# Mutating a nanobody against a NUDIX domain protein

A glutamate projects from a strand of the target, a NUDIX domain-containing protein from Chloroflexales, placing a negative charge beside a glycine-rich patch. The starting nanobody covers this site with its three binding loops, CDR1, CDR2 and CDR3, and with part of its framework. All structures and changes in binding described here are computed predictions, not laboratory measurements.

Target sequence: MNHIAHGMREGGLTLAYHTIVTVRDGLRRLARPTELGVRAVVTRGDRLLMVRHRSGPTPWSLPGGGVNRGEDMATAALREVREEGGCDAQIQRLFGVYYNHNYGFNNHVGVFLCDALGEARPPVGDLEIVDARFFLPQDVPANTEAGSLRRIAEFRQGLFGLALPW

Starting nanobody: EVQLVESGGGLVQAGGSLRLFCAASGFTIRGYDMAWLRQAPGKRREWVALIRKRGRIFYADSVKDRFTISRDNAKNTVSLQMNSLKPEDTAIYFCARRMSFQVELWGQGTQVTVSS

Computed backbone of the complex, before any changes:
Amino acid sequence: MNHIAHGMREGGLTLAYHTIVTVRDGLRRLARPTELGVRAVVTRGDRLLMVRHRSGPTPWSLPGGGVNRGEDMATAALREVREEGGCDAQIQRLFGVYYNHNYGFNNHVGVFLCDALGEARPPVGDLEIVDARFFLPQDVPANTEAGSLRRIAEFRQGLFGLALPW
Amino acid sequence: EVQLVESGGGLVQAGGSLRLFCAASGFTIRGYDMAWLRQAPGKRREWVALIRKRGRIFYADSVKDRFTISRDNAKNTVSLQMNSLKPEDTAIYFCARRMSFQVELWGQGTQVTVSS
Repeated sequence: MNHIAHGMREGGLTLAYHTIVTVRDGLRRLARPTELGVRAVVTRGDRLLMVRHRSGPTPWSLPGGGVNRGEDMATAALREVREEGGCDAQIQRLFGVYYNHNYGFNNHVGVFLCDALGEARPPVGDLEIVDARFFLPQDVPANTEAGSLRRIAEFRQGLFGLALPW
Repeated sequence: EVQLVESGGGLVQAGGSLRLFCAASGFTIRGYDMAWLRQAPGKRREWVALIRKRGRIFYADSVKDRFTISRDNAKNTVSLQMNSLKPEDTAIYFCARRMSFQVELWGQGTQVTVSS
């Protein structure tokens, strides 16, 4: 009985994967380029990782960036955590999916909940990222980018798997 | 002070070409996504071209194969080569810096007018 249920779950996961890839490929062929981005909610105990950009009115954000060719979103999220936060991490689960349509951009953002596997530090020689630290969710800097603040509020409420605007 | 200044706009006949330049000061463009957006009369400001900090480039369908975005990290400039211009390309063109997928710094814009 457990083996049959396991086989059905495996079949369902395979179908979901193929559906996601088919939709992605269809969007690329039919029309406009879809820009894929990722962010990570990286936890260490009761704290989460934030990175600070060199300038701007809201320089703090959750670590993240674009998805490269030949790279899946989970891999991109861990790569960005390592590149921006100097932190190795492990995927725990999907946090949510978010859409950014400002100025006609077609930007979809996958957010992953991750466990930190070590310390954080700002990348050496990076011109954009100048700080990386763990904060209690209630203590994140007030000058944090608004989309990141919304994700942190969702984290504090235990809300996962949402599909919302960024 | 952190600033973007566009130049190179003007009047051109349909089918012609223009090259826009964006000079950045107070920060180094190497670390940022950079974009060109435009606002036609009576329309919303819409993106046209994007170059991510790692070099990947995206274009809006309306300008693909006619416009080319490039960056010069040594000169701290971004440019937009616009070929085969159409009257529909008439707009104010803005250079923008993008951080965390949000446009958060703009230039004042440069007018491009394409006559029939």

Residues are numbered sequentially along each chain, not by an antibody scheme, which makes the glutamate target Glu35. Each variant adds mutations to the running best, initially the starting nanobody.

1. p.Met99Arg + p.Val103Ile is predicted to improve binding. In CDR3, Met99 rests against target His53 and Pro59. Arginine keeps the histidine contact and adds hydrogen bonds to target His53, Ser61 and the Thr58 backbone, while Ile103, like valine, lies against target Tyr103. The new polar bonds plausibly help, although the two mutations are not tested separately. Both are carried forward.

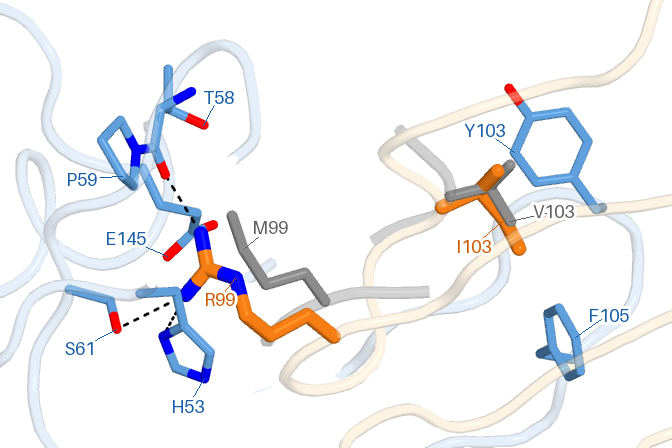
Binder p.Met99Arg + p.Val103Ile, with old side chains gray, new ones orange and target residues, including His53, Thr58, Ser61 and Tyr103, blue. Throughout, dashed lines are the polar contacts of just the one model drawn; the text counts only contacts that most of the models share.

2. p.Arg97Gln + p.Phe101Tyr leaves predicted binding about the same. The shorter Gln97 gives up a CDR3 hydrogen bond to target Ser55. Tyr101 keeps the ring's place among target Glu35, Leu36, Gly37, Gly66 and Asn107, and adds a hydrogen bond to the target Leu36 backbone. The effects may cancel, or both may be small. The running best stands.

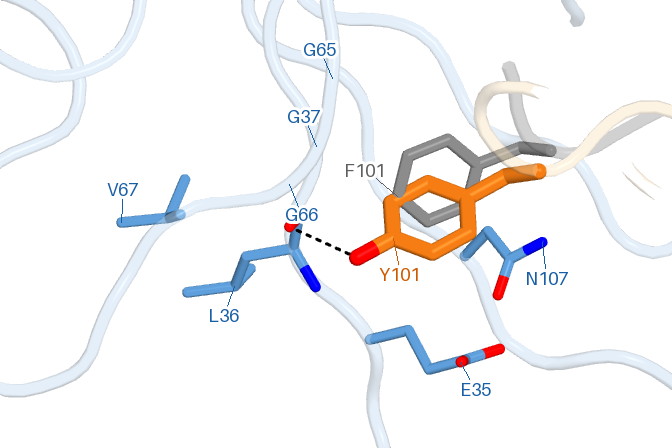
Binder p.Phe101Tyr among target Glu35, Leu36, Gly37, Gly66 and Asn107.

3. With p.Thr28Ile + p.Tyr32Val, the modelled interaction is essentially unchanged. Both CDR1 positions lose hydrogen bonds to target Glu128, leaving Ile28 against target Leu127 and Val32 still touching the glutamate. Binder Arg99 gains a salt bridge to that glutamate, which may compensate. Neither mutation is kept.

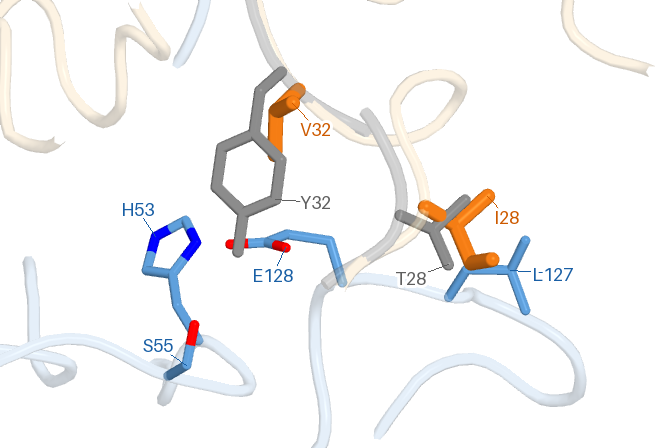
Binder p.Thr28Ile + p.Tyr32Val beside target Leu127 and Glu128.

4. p.Ser100Tyr + p.Phe101Lys is far less likely to bind, by the model. In the running best, the Ser100 backbone bonds to target Arg39 and Phe101 lies over the glycine-rich patch. The variant cannot be placed reliably, so its contacts are unknown. Glycines leave backbone exposed for a flat ring to cover, and a flexible, charged lysine is probably a poor substitute. The pair is discarded.

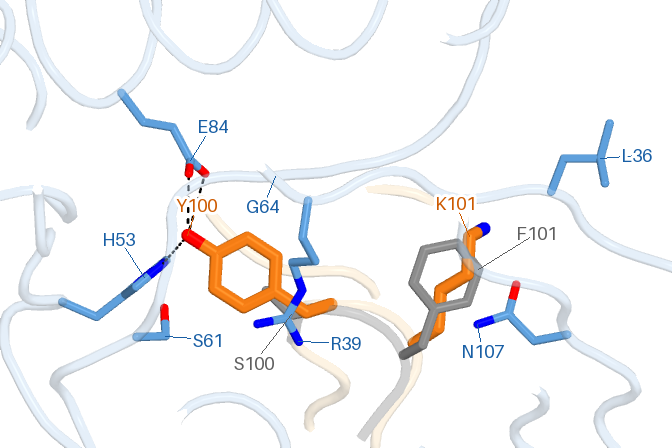
Binder p.Ser100Tyr + p.Phe101Lys with target Leu36, Arg39, His53, Glu84 and Asn107.

5. p.Arg52Lys + p.Phe58Leu makes the modelled interaction stronger. In CDR2, Arg52 touches target Gly66, whereas Lys52 lies against target Glu35 and forms a salt bridge with it. Leu58 preserves the phenylalanine's contacts with target Pro33 and Glu35, and binder Arg54 gains a hydrogen bond to target Asn68. Giving the glutamate a second positive partner, alongside binder Arg98, may explain the gain, but the credit belongs to the pair. This becomes the running best.

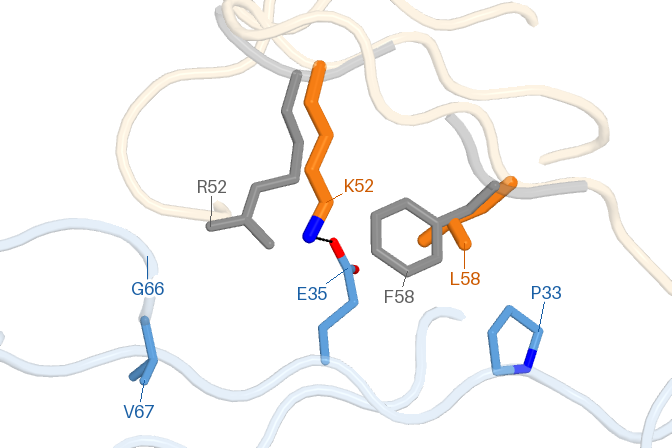
Binder p.Arg52Lys + p.Phe58Leu near target Pro33, Glu35, Gly66 and Val67.

6. p.Arg98Asn + p.Ser100Trp is expected to be a much weaker binder. Arg98 in CDR3 pairs with target Glu35 and leans on target Phe105, while the short, neutral asparagine makes no lasting contact. Trp100 spreads over target Gly37, Val38, Arg39, Gly65 and Val109, but the backbone bond to target Arg39 disappears, and binder Trp47 and Leu58 lose touch with target Pro33. The missing charge, a shift forced by the large ring, or both could be responsible. Neither mutation is retained.

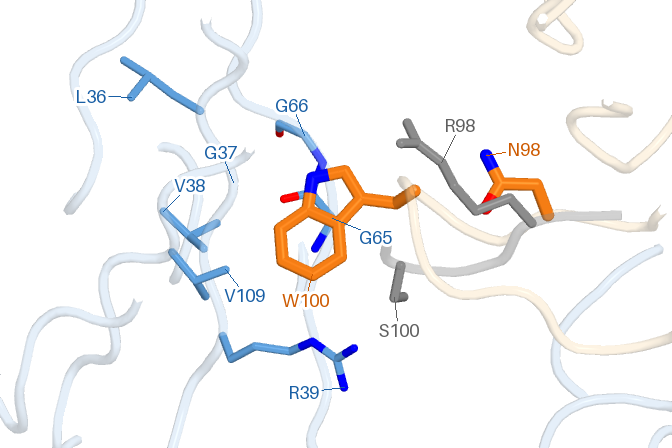
Binder p.Arg98Asn + p.Ser100Trp with target Gly37, Val38, Arg39, Gly65 and Val109.

7. p.Arg54Lys + p.Ser100Glu makes no appreciable difference to predicted binding. Glu100 keeps the backbone bond to target Arg39 and adds a salt bridge to it, but also approaches the like charge of target Glu84. In CDR2, Lys54 loses the hydrogen bond to target Asn68 and remains near the positive target Arg79. The new attraction seems to be offset, and the running best is unchanged.

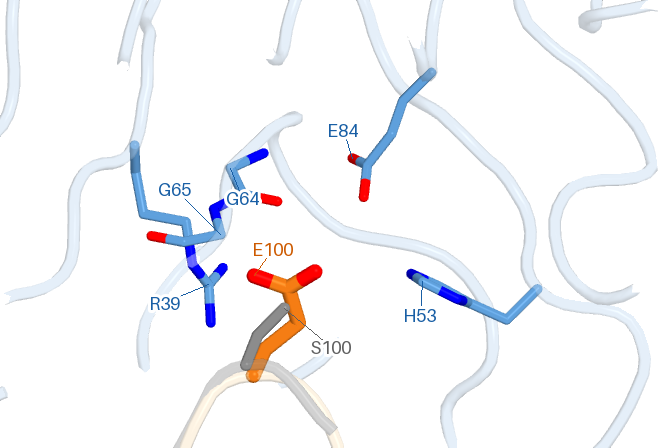
Binder p.Ser100Glu near target Arg39, His53 and Glu84.

8. p.Arg98Ser + p.Phe101Thr is predicted to impair binding severely. No dependable arrangement of the complex emerges. Serine cannot reproduce the salt bridge to target Glu35, and threonine offers far less surface than a ring for covering the target's glycines, so two neighboring CDR3 supports are probably removed at once. The variant is set aside.

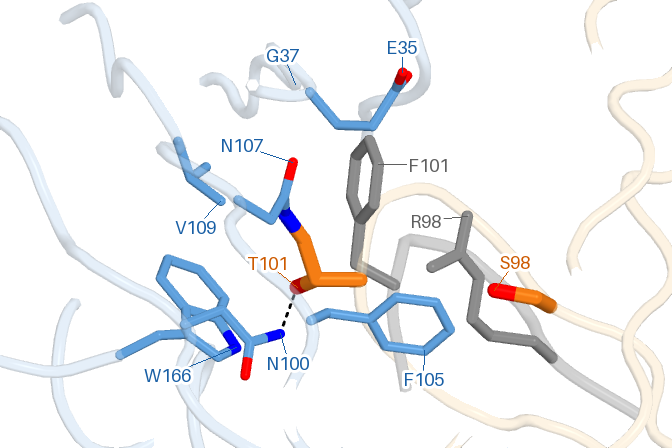
Binder p.Arg98Ser + p.Phe101Thr with target Glu35, Gly37, Phe105 and Asn107.

9. With p.Arg98His + p.Phe101Ile, the nanobody is again far less likely to bind, by the model, and its position on the target is uncertain. Histidine is shorter than arginine and mostly neutral, making it a poor partner for target Glu35. Isoleucine is hydrophobic but branched rather than flat. Larger replacements alone apparently do not suffice at these two positions, and the running best stays.

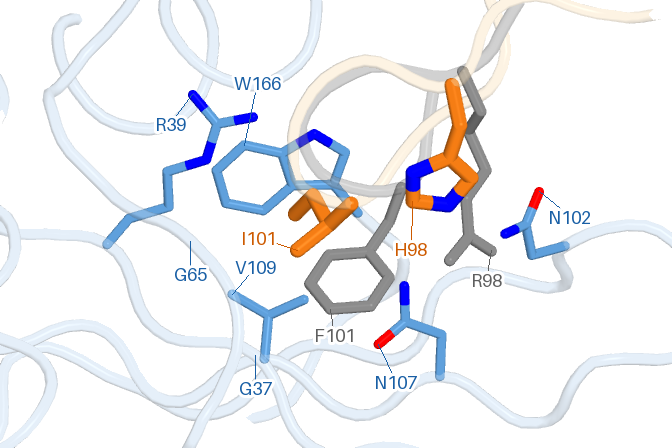
Binder p.Arg98His + p.Phe101Ile with target Gly37, Arg39, Gly65 and Asn107.

10. The modelled interaction gets weaker with p.Tyr32Trp + p.Leu58Ile.

Correction-free restatement aside, Trp32 retains contact with target Glu128 and reaches target His53, while Ile58 meets target Pro33 and Glu35 just as leucine does. A hydrogen bond from framework Lys64 to the target Arg29 backbone is lost, but variant 7 loses it without penalty. The contacts therefore do not explain the decline. Neither mutation is adopted.

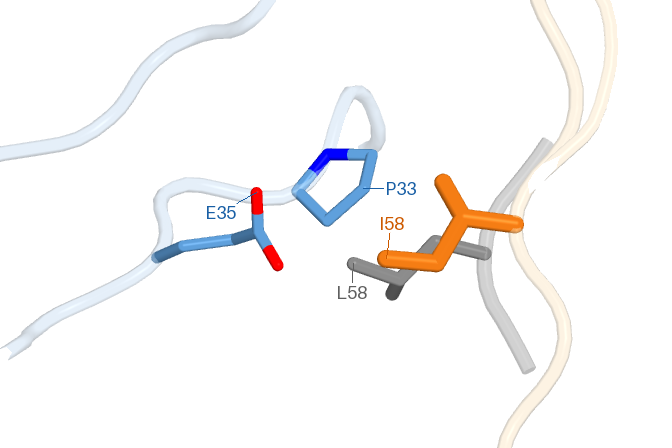
Binder p.Leu58Ile beside target Pro33 and Glu35.

11. p.Leu50Tyr + p.Leu58Gln is expected to bind much more weakly. Leu50 in CDR2 only grazes target Glu35 and Phe105, whereas tyrosine presses against both and hydrogen-bonds to the glutamate. Meanwhile binder Lys52 loses its salt bridge to that residue, and Gln58 keeps only the contact with target Pro33. The tyrosine may displace a better partner for the glutamate, though the polar residue at 58 could also contribute. The pair is dropped.

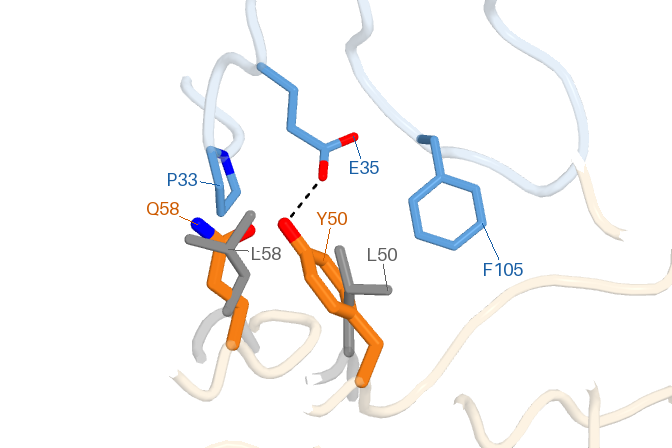
Binder p.Leu50Tyr + p.Leu58Gln with target Pro33, Glu35 and Phe105.

12. p.Leu58Phe + p.Arg98Lys greatly weakens the modelled interaction. Lys98 still pairs with target Glu35 and touches target Phe105, but neither Phe58 nor binder Lys52 now lies snugly against the glutamate. These modest differences do not fully explain so large a fall. Arginine's broad, flat guanidinium group may set a geometry that lysine cannot, although the reversal at 58 prevents a firm assignment. The running best remains.

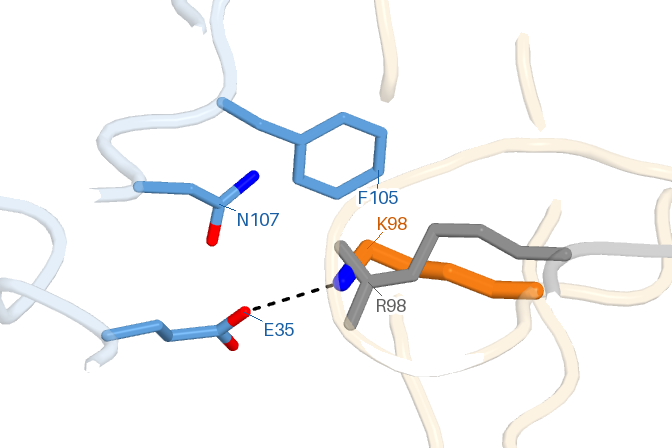
Binder p.Arg98Lys near target Glu35, Phe105 and Asn107.

13. p.Leu50Lys + p.Ile103Pro is predicted to impair binding sharply, and yields no trustworthy structure of the complex. Lys50 would add a positive charge where binder Lys52 and Arg98 already serve target Glu35. Proline replaces the side chain resting on target Tyr103 and restricts the CDR3 backbone. Either could be disruptive, and neither is kept.

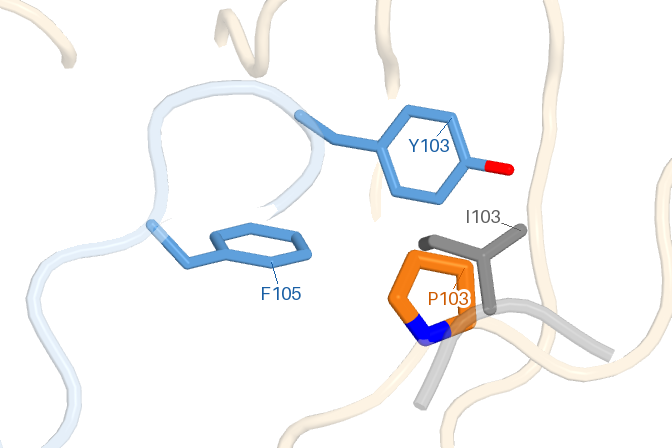
Binder p.Ile103Pro beside target Tyr103 and Phe105.

14. p.Gly31Asn + p.Glu104Asp is expected to be a stronger binder. Both positions lie at the rim of the interface. In CDR1, Asn31 brushes target Leu127 where glycine brushes target Glu128. In CDR3, Asp104 skims target Ser55, Gly56 and Pro57, much as glutamate does. Binder Arg99 even loses its hydrogen bond to target Ser61, so the contacts offer no clear reason for the gain. Both mutations enter the running best.

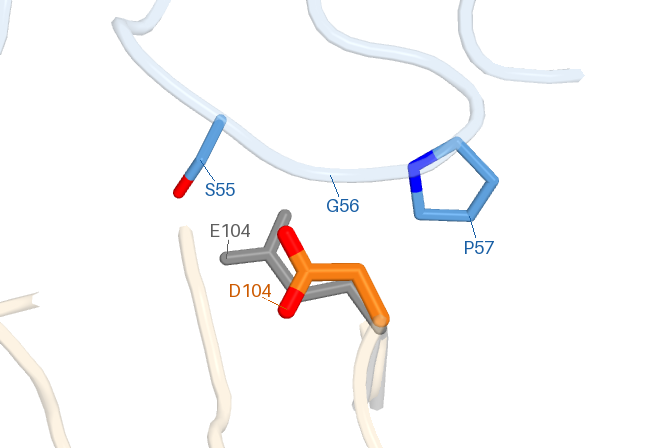
Binder p.Glu104Asp beside target Ser55, Gly56 and Pro57.

15. p.Tyr32Leu + p.Asp104Leu is less likely to bind, by the model. Glancing contacts give way to closer ones, with Leu32 against target Glu128 and Leu104 against target His53. Binder Arg97 and Arg99 gain salt bridges to target Glu128 and Glu84, respectively, although the bond from binder Arg99 to the target Thr58 backbone is lost. Hydrophobic side chains may suit this polar rim poorly despite the added contacts. The variant is not retained.

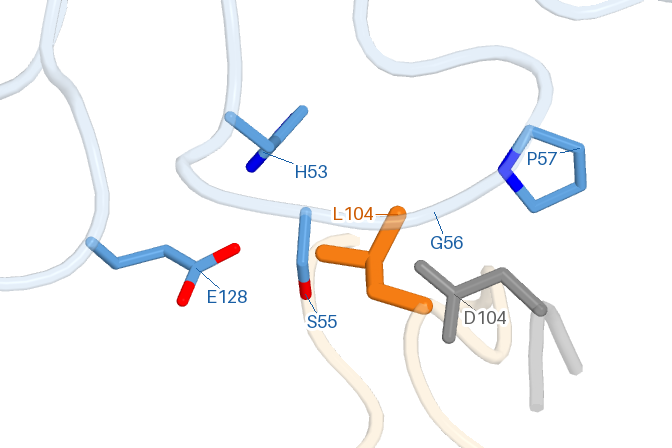
Binder p.Asp104Leu with target His53, Ser55, Pro57 and Glu128.

16. With p.Phe101Tyr + p.Gln102Met, the modelled interaction gets weaker. Tyr101 again preserves the ring contacts and bonds to the target Leu36 backbone. Met102 keeps the glutamine's contact with target Glu145 and reaches target Trp166, while binder Trp47 parts from target Pro33. Since Tyr101 also appears in the neutral variant 2, suspicion falls on placing nonpolar methionine beside a glutamate, but the backgrounds differ. The running best holds.

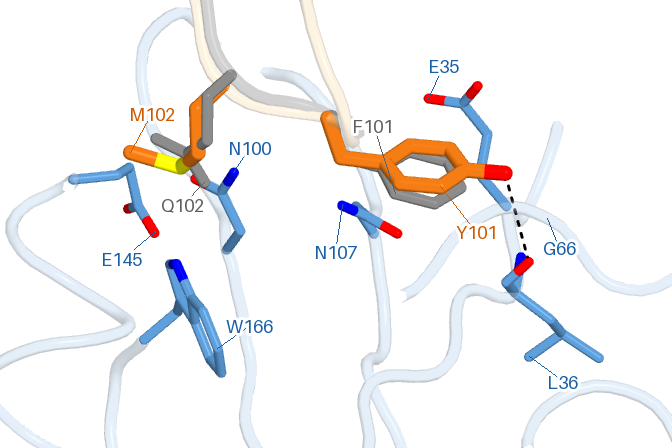
Binder p.Phe101Tyr + p.Gln102Met with target Leu36, Asn107, Glu145 and Trp166.

17. p.Arg99Lys + p.Asp104Ser is predicted to impair binding. Lys99 stays against target His53 but lacks arginine's hydrogen bonds to that residue and to the backbone of target Ser55 and Thr58. Ser104 remains marginal, near target Gly56 and Pro57. Losing those bonds with nothing in their place is a plausible cause, though the change at 104 may share the cost. Neither is carried forward.

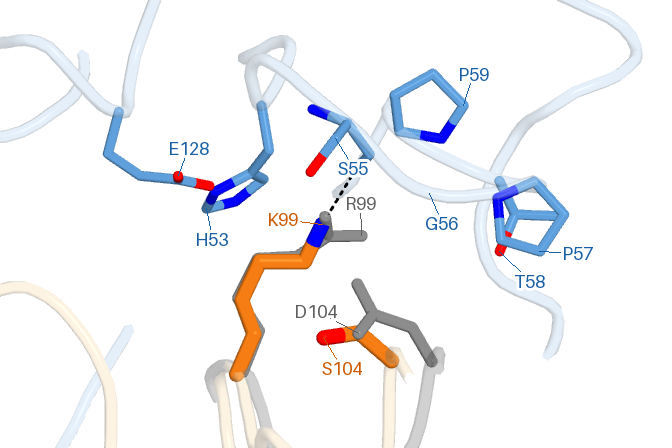
Binder p.Arg99Lys + p.Asp104Ser with target His53, Ser55, Pro57 and Thr58.

18. p.Arg99Leu + p.Ser100Tyr leaves predicted binding roughly level. Leu99 also keeps contact with target His53 while forfeiting the hydrogen bonds. Tyr100 trades the backbone bond to target Arg39 for a place among target Arg39, Ser61, Gly64 and Gly65, with hydrogen bonds to target His53 and Glu84. This may make up for the lost arginine, and it suggests that Lys101 is the main problem in variant 4. The running best is unchanged.

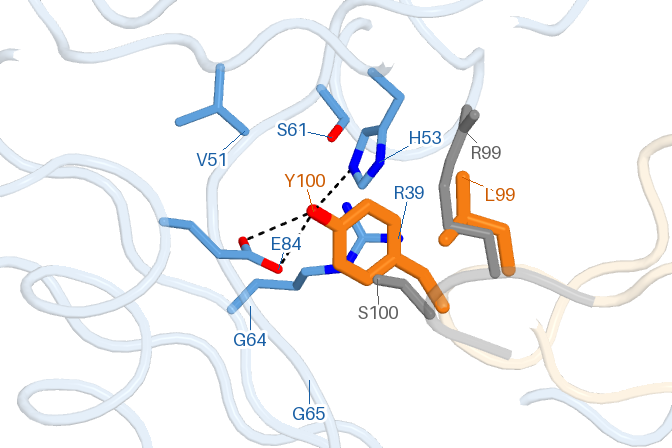
Binder p.Arg99Leu + p.Ser100Tyr among target Arg39, His53, Ser61 and Glu84.

The best design overall is variant 14, which carries p.Gly31Asn + p.Arg52Lys + p.Phe58Leu + p.Met99Arg + p.Val103Ile + p.Glu104Asp. It is expected to be a much stronger binder than the starting nanobody, although confidence in its modelled interface is only moderate.

Final nanobody: EVQLVESGGGLVQAGGSLRLFCAASGFTIRNYDMAWLRQAPGKRREWVALIKKRGRILYADSVKDRFTISRDNAKNTVSLQMNSLKPEDTAIYFCARRRSFQIDLWGQGTQVTVSS

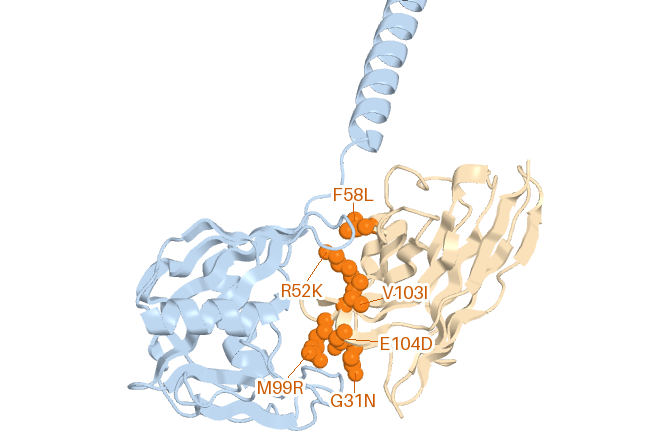
The whole final complex, with the target pale blue, the binder pale orange and side chains that differ from the start shown as orange spheres.

The predictions favor a binder that meets target Glu35 with two positive side chains, Lys52 and Arg98, with Leu58 alongside, and that covers the glycine-rich patch with an aromatic ring at 101. They also favor hydrogen bonds around target His53, supplied by binder Arg99 or perhaps by a tyrosine at 100. Binder Leu37, Ile103 and Trp106 give target Tyr103 a hydrophobic surround, while framework Trp47 bonds to the backbone of the same target loop. At the rim, the favored design has polar residues, Asn31 and Asp104.

Because mutations come in pairs, advice on single positions remains an inference. Within that limit, the predictions argue against replacing binder Arg98, even with lysine, removing the ring at 101, putting tyrosine or lysine at 50, or introducing proline at 103. They give little reason to add hydrophobic contacts at the polar rim, and they disfavor any new contact that costs target Glu35 one of its charged partners.